Interviewer: The target is BtrV, a putative bacterial anti-sigma factor antagonist: MTEGLKLTVDRRSGLAVLYTDGYINNQGGEEIARAAYELIDQGYTRLLLNLHGTKIINSIGISILIEIIERMLQIDGRLGFCALTPTIEKTFHIMGLAQYAGIFPDETAAIAALAPGP

The starting antibody Fv, each chain numbered sequentially, is: VH: EVQLVQSGAEVKKPGESLKISCKGSGYSFTLFYIGWVRQMPGKGLEWMGIISPSDSETRYSPSFQGQVTISADKSITTAYLQWSSLKASDTAMYYCARVVGLPIPIQDGLWGQGTLVTVSS VL: DIVMTQTPLSSPVTLGQPASISCRSSQSIVEVLDFKLLSWLQQRPGQPPRLLIYEISERFSGVPDRFSGSGAGTDFTLKISRVEAEDVGVYYCMQATQLPVTFGGGTKVEIK

The two are predicted to dock like this:
Amino acid sequence: MTEGLKLTVDRRSGLAVLYTDGYINNQGGEEIARAAYELIDQGYTRLLLNLHGTKIINSIGISILIEIIERMLQIDGRLGFCALTPTIEKTFHIMGLAQYAGIFPDETAAIAALAPGP
Amino acid sequence: EVQLVQSGAEVKKPGESLKISCKGSGYSFTLFYIGWVRQMPGKGLEWMGIISPSDSETRYSPSFQGQVTISADKSITTAYLQWSSLKASDTAMYYCARVVGLPIPIQDGLWGQGTLVTVSS
Amino acid sequence: DIVMTQTPLSSPVTLGQPASISCRSSQSIVEVLDFKLLSWLQQRPGQPPRLLIYEISERFSGVPDRFSGSGAGTDFTLKISRVEAEDVGVYYCMQATQLPVTFGGGTKVEIK
């Protein structure tokens, strides 16, 4: 019952990183969305989802990630993903998420690209 | 609140035109597609087609190709289903539903409330 | 087109007893991008369809655990372990693995 997606948030200057551990299904996606919306309310306009602990995303999970991307676009913010499995990365590209969010090979590259500009 | 709100019930006569609407709110309309489903009185569900609001790319079920027009106006976040000349057999409930991606039409659980269209002399 | 055939057409059930609904596809339901796009919808009287089960066996948000889905290939099943009054309605299977999207003919679940 309480065994769901585990989510850790690391707040940095101008950027927040969300670390996922577990299945991004309907319930897991809702937990990510809740955390992302709280960070937006706290003034973050740059978010990074680090999927190191996630091996599987299902169809409803993807739909929820698209809704989070949309919310970030509404505030002229930026959303990135890193540490994707090859399967998840391929799915994100085919479904078009890469058009609206950054996909990075690792956290270091993601932070460098997402950090607030000069 | 993410929702699809459809236009109200219609009572029409054969031969008249009709355009019903499905307005999306609470989300980016152009990041998702809209599908249309018909349900004739006492019958099951029939998929009519799907539209991408961002570029108006539309795909129809073969049964509905040439029978209706599916369109969208992204500036007002609204999709449409339109008949140029209604028939009595068009009497049905019509639903819109949000769909994620082509070629994979993933239904993500968001449905409009339905629009009842009655066509009778 | 993939034809979806549901049985039974009507399932009267005593309150608290199980119900089982079968859906058979004319072609094997294969994965598309690792998604098995076979779903079950519930339509309560006077309401729009509601997503109940997706990807064969995944419960949608807010769906009680008395609902379960299973199957593979061409044969799929929706089960309600203990039918409650609120479960009255028509249940549809749906495939979205290829266009056009197609639905089963529906199974009416009713009490008694």

Every structure and binding effect we discuss is computed, not measured.

The first trial changes heavy-chain G to N at position 101. Stronger binder or weaker?

Designer: Much stronger, as predicted, so it becomes the template, our running best. Glycine has no steady contact, and asparagine only grazes target M95. The benefit may be indirect: heavy-chain S28 and F32 gain contacts with target E70, and heavy-chain L31 with target I69.

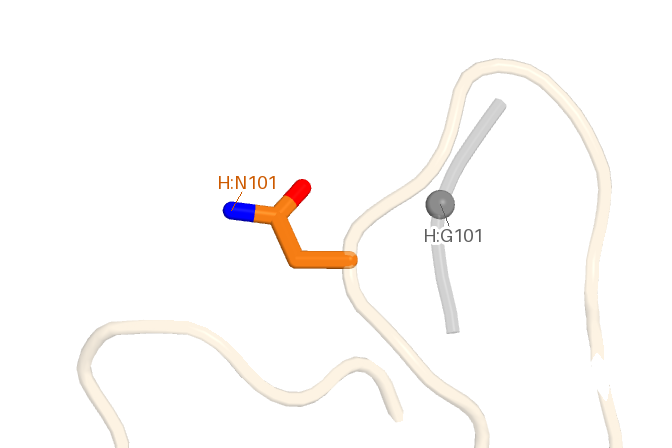
Heavy-chain G to N at position 101, old side chain gray and new orange; target residues, blue in close-ups, are too distant to appear. The close-ups each come from a single predicted structure, whose polar contacts are dashed; the text goes by what most predictions agree on, which may be fewer bonds.

Interviewer: Does heavy-chain P to Y at position 103 tighten binding?

Designer: No, predicted binding weakens. Proline brushes target I94, whereas tyrosine finds no steady partner. Proline's rigidity may help shape the loop.

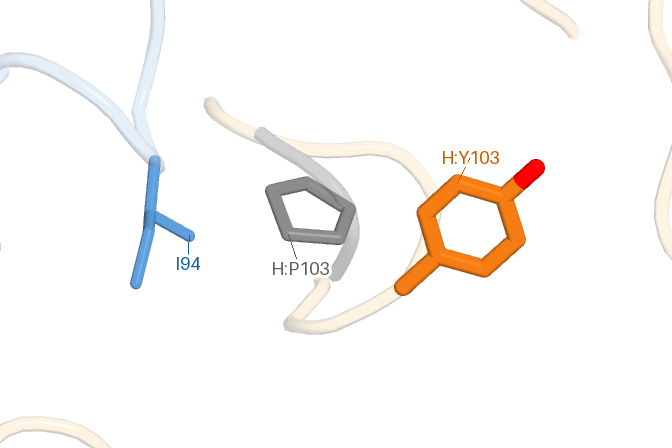
Heavy-chain P to Y at position 103, with target I94.

Interviewer: Take heavy-chain S to K at position 28 and F to H at 32, with light-chain L to W at 33 and F to Q at 60. Is that preferable?

Designer: No, the template is predicted to bind far better. Its serine hydrogen-bonds to target E70, and the other three residues cover target I66, I94 and I60. The variant cannot be placed reliably, so no single mutation can be blamed.

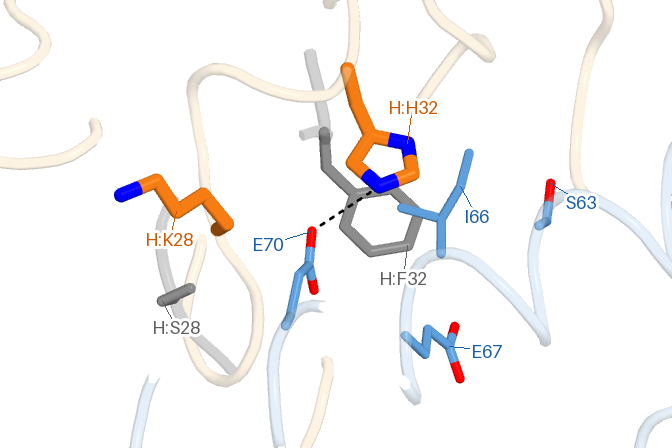
Heavy-chain S to K at position 28 and F to H at 32, with target I66, E67 and E70.

Interviewer: How does heavy-chain V to L at position 100 affect affinity?

Designer: The computed effect is strongly negative. Valine rests against target S63 and I66; leucine trades I66 for S59, and heavy-chain L31 and F32 lose some packing. The longer side chain may fit this helix poorly.

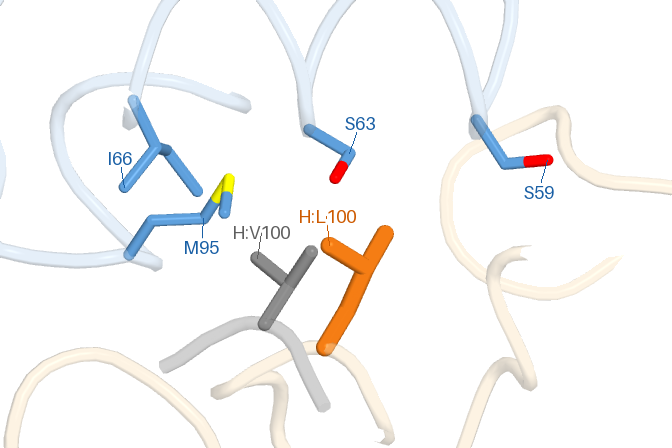
Heavy-chain V to L at position 100, with target S59, S63, I66 and M95.

Interviewer: True or false: light-chain Y to F at position 54 changes binding very little.

Designer: False; modelled binding deteriorates. The ring still lies against target N58 and I60, but removing the hydroxyl costs hydrogen bonds to N58 and the N26 backbone, which probably explains the decline.

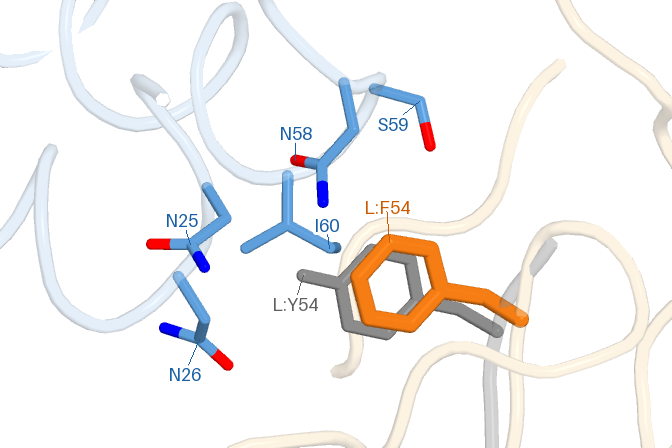
Light-chain Y to F at position 54, with target N26, N58 and I60.

Interviewer: Now heavy-chain V to L at position 100, P to D at 103 and D to G at 108, plus light-chain K to T at 36. Stronger or weaker?

Designer: Weaker, by prediction. Leucine loses valine's contact with target I66, and glycine loses aspartate's hydrogen bond to target S63. The other two new residues make no steady contact. Their individual effects cannot be separated here.

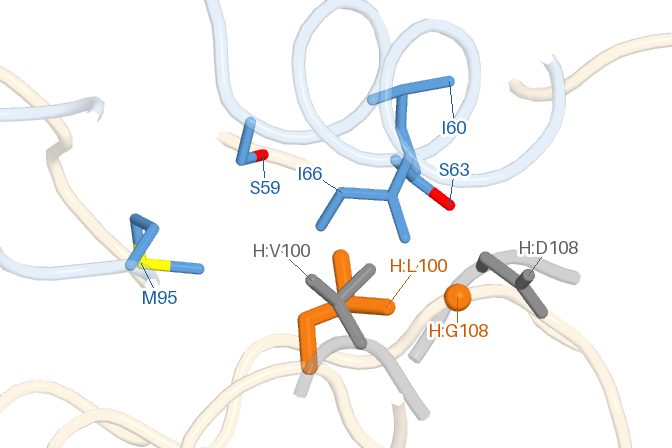
Heavy-chain V to L at position 100 and D to G at 108, with target S63 and I66.

Interviewer: With light-chain F to Y at position 60, does it bind more tightly?

Designer: No, about as tightly in the prediction, so the template stays. Either ring sits against target N26 and I60, and the added hydroxyl gains no hydrogen bond there.

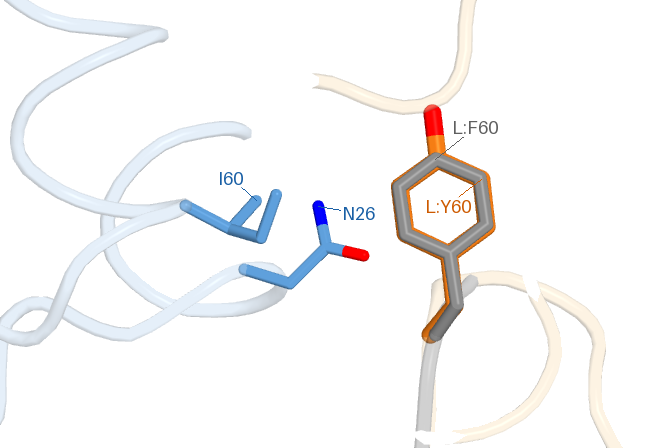
Light-chain F to Y at position 60, with target N26 and I60.

Interviewer: Would heavy-chain L to H at position 31 be preferred?

Designer: No, the template is expected to bind far better. Leucine nestles among target I66, I69, E70 and Y100. Histidine adds a hydrogen bond to E70 but loses I69, suggesting that nonpolar packing matters more here.

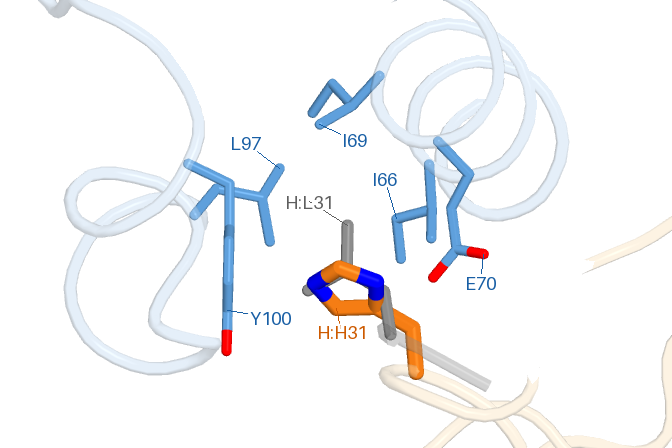
Heavy-chain L to H at position 31, with target I66, I69, E70 and Y100.

Interviewer: Is the effect of light-chain V to L at position 30 positive, negative or null?

Designer: Essentially null, as computed. Neither residue steadily touches the target, and valine stays.

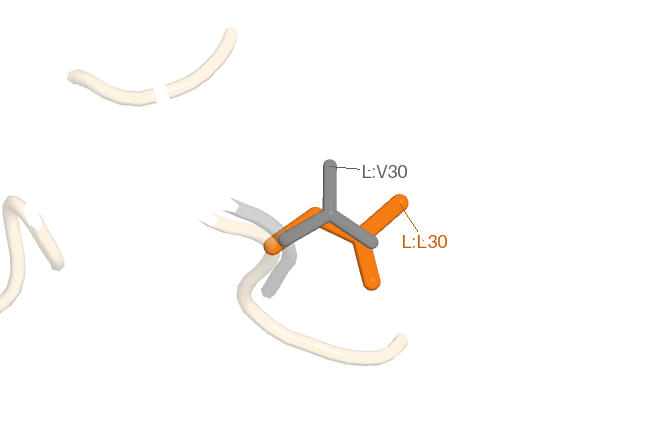
Light-chain V to L at position 30, with no target residue near enough to draw.

Interviewer: Consider heavy-chain L to F at position 31 and R to K at 98, with light-chain E to G at 55 and S to D at 61. True or false: binding hardly changes.

Designer: False; predicted binding deteriorates sharply. Lysine keeps the salt bridge to target E67, but phenylalanine loses target I69 and glycine forfeits the hydrogen bonds to target S59. Aspartate puts a like charge beside target E30, formerly serine's hydrogen-bond partner. Any of these could contribute.

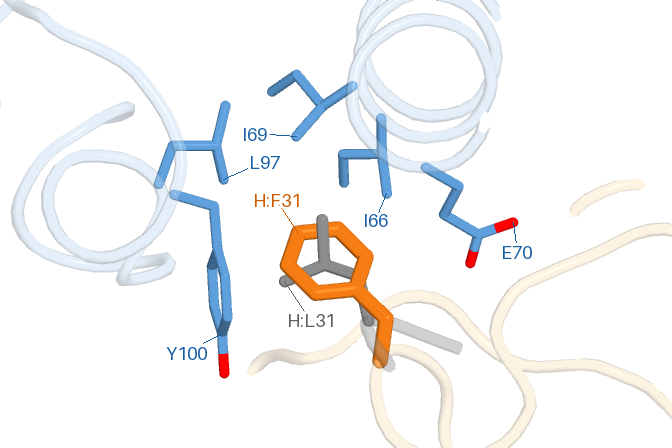
Heavy-chain L to F at position 31, with target I66, I69, E70 and Y100.

Interviewer: Does heavy-chain V to S at position 100 make a stronger binder or a weaker one?

Designer: A much weaker one is predicted. No reliable arrangement emerges, so the new contacts are unknown. Small, polar serine probably cannot replace valine's packing against target S63 and I66.

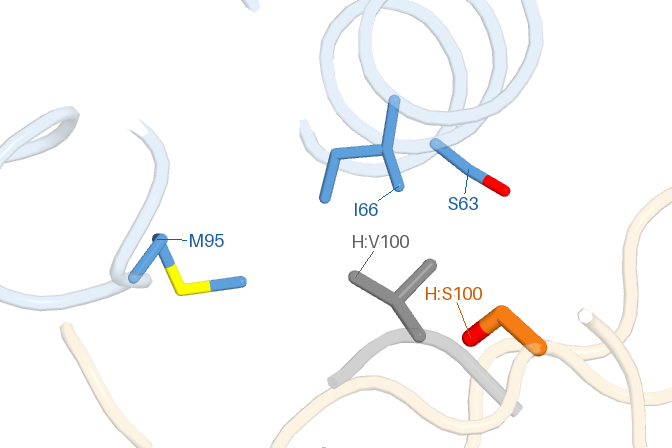
Heavy-chain V to S at position 100, with target S63, I66 and M95.

Interviewer: Is binding tighter with heavy-chain Q to F at position 107?

Designer: Yes, modelled binding is tighter, and this becomes the template. Both residues only skim target I60, so the contacts do not explain the gain.

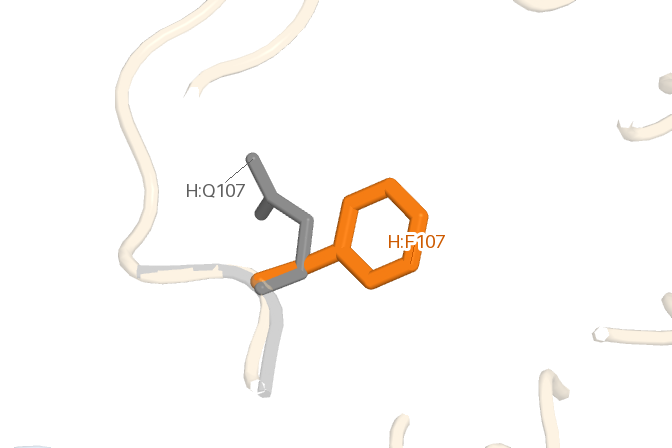
Heavy-chain Q to F at position 107, with no target residue near enough to draw.

Interviewer: Would you prefer heavy-chain Y to S at position 33, together with light-chain L to V at 33, K to T at 36 and L to V at 99?

Designer: Yes, it is predicted to bind better, and all four mutations enter the template. Only light-chain 33 steadily touches the target, meeting I94 and M95 before and after. Elsewhere, heavy-chain T30 loses contact with target Y100. Nothing here explains the gain or singles out one mutation.

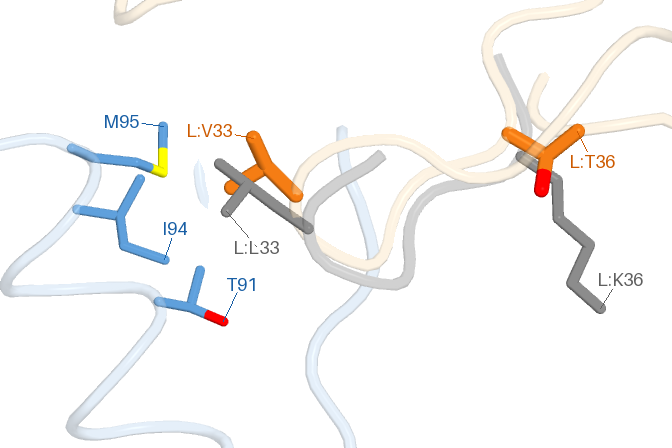
Light-chain L to V at position 33 and K to T at 36, with target T91, I94 and M95.

Interviewer: On this template, what is the effect of heavy-chain V to L at position 100?

Designer: Negative for predicted affinity. Leucine keeps target S63 and I66 and adds M95, while light-chain F60 loses target I60. The extra bulk may shift the fit elsewhere.

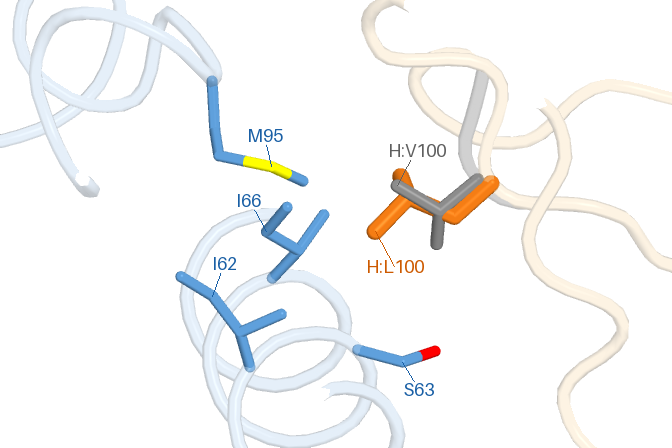
Heavy-chain V to L at position 100, with target I62, S63, I66 and M95.

Interviewer: True or false: heavy-chain P to Y at position 103 now makes little difference.

Designer: False; computed binding deteriorates greatly. Neither residue holds a steady contact, yet heavy-chain T30 loses target E70 and heavy-chain L31 loses target I69. That again suggests a structural role for proline.

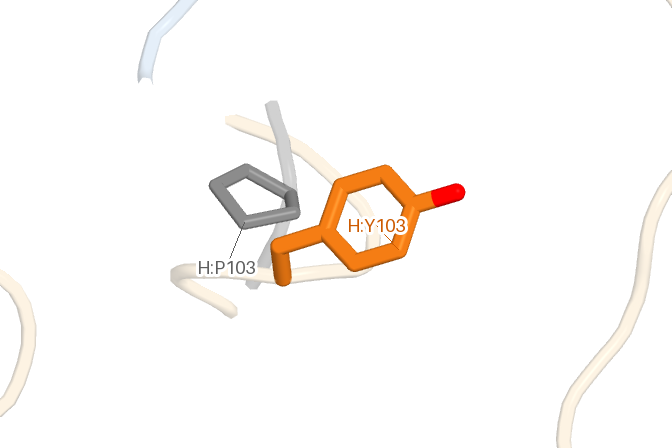
Heavy-chain P to Y at position 103, with no target residue near enough to draw.

Interviewer: And light-chain Y to F at position 54 on this template: stronger or weaker?

Designer: Weaker, as modelled. Packing against target N26, N58 and I60 survives, but both of tyrosine's hydrogen bonds vanish. New bonds from light-chain R59 and S61 to target N26 apparently do not compensate.

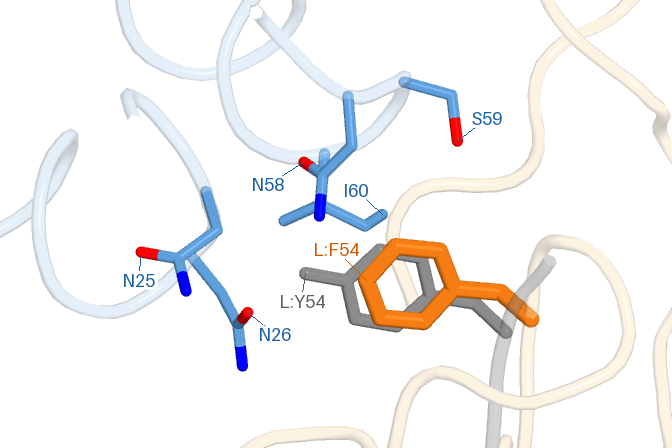
Light-chain Y to F at position 54, with target N26, N58 and I60.

Interviewer: Which design is best overall?

Designer: The one with heavy-chain S33, N101 and F107 and light-chain V33, T36 and V99, predicted to bind far better than the start: VH: EVQLVQSGAEVKKPGESLKISCKGSGYSFTLFSIGWVRQMPGKGLEWMGIISPSDSETRYSPSFQGQVTISADKSITTAYLQWSSLKASDTAMYYCARVVNLPIPIFDGLWGQGTLVTVSS VL: DIVMTQTPLSSPVTLGQPASISCRSSQSIVEVVDFTLLSWLQQRPGQPPRLLIYEISERFSGVPDRFSGSGAGTDFTLKISRVEAEDVGVYYCMQATQVPVTFGGGTKVEIK

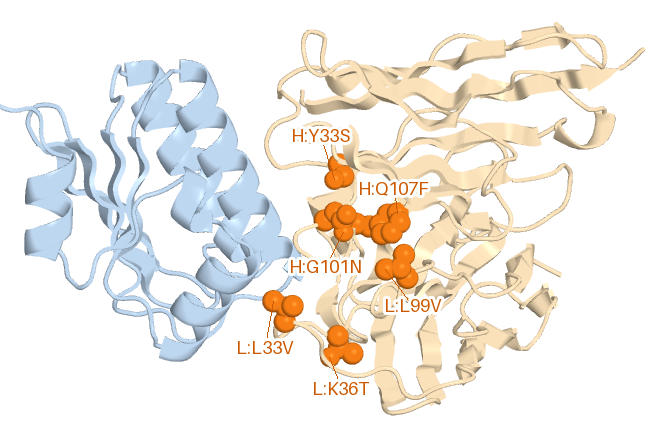
The final complex, target pale blue and binder pale orange, with side chains that differ from the start as orange spheres.

Interviewer: What does this target want from a binder?

Designer: The predictions favor closely fitted nonpolar side chains along the target helix spanning S63 to E70: heavy-chain L31, F32 and V100, with positively charged heavy-chain R98 opposite target E67. Heavy-chain L102 and light-chain V33 and F35 add nonpolar cover around target T91, I94 and M95.

They also favor hydrogen bonders: light-chain Y54 for target N26 and N58, light-chain E55 for target S59, and light-chain S61 for target E30, though only the tyrosine is tested alone. Light-chain 60 accepts either phenylalanine or tyrosine. Heavy-chain N101, P103 and F107 are preferred despite little direct contact.

The predictions argue against leucine or serine at heavy-chain 100, histidine at heavy-chain 31, tyrosine at heavy-chain 103, and removing the hydroxyl at light-chain 54. Less certainly, they discourage a negative charge beside target E30.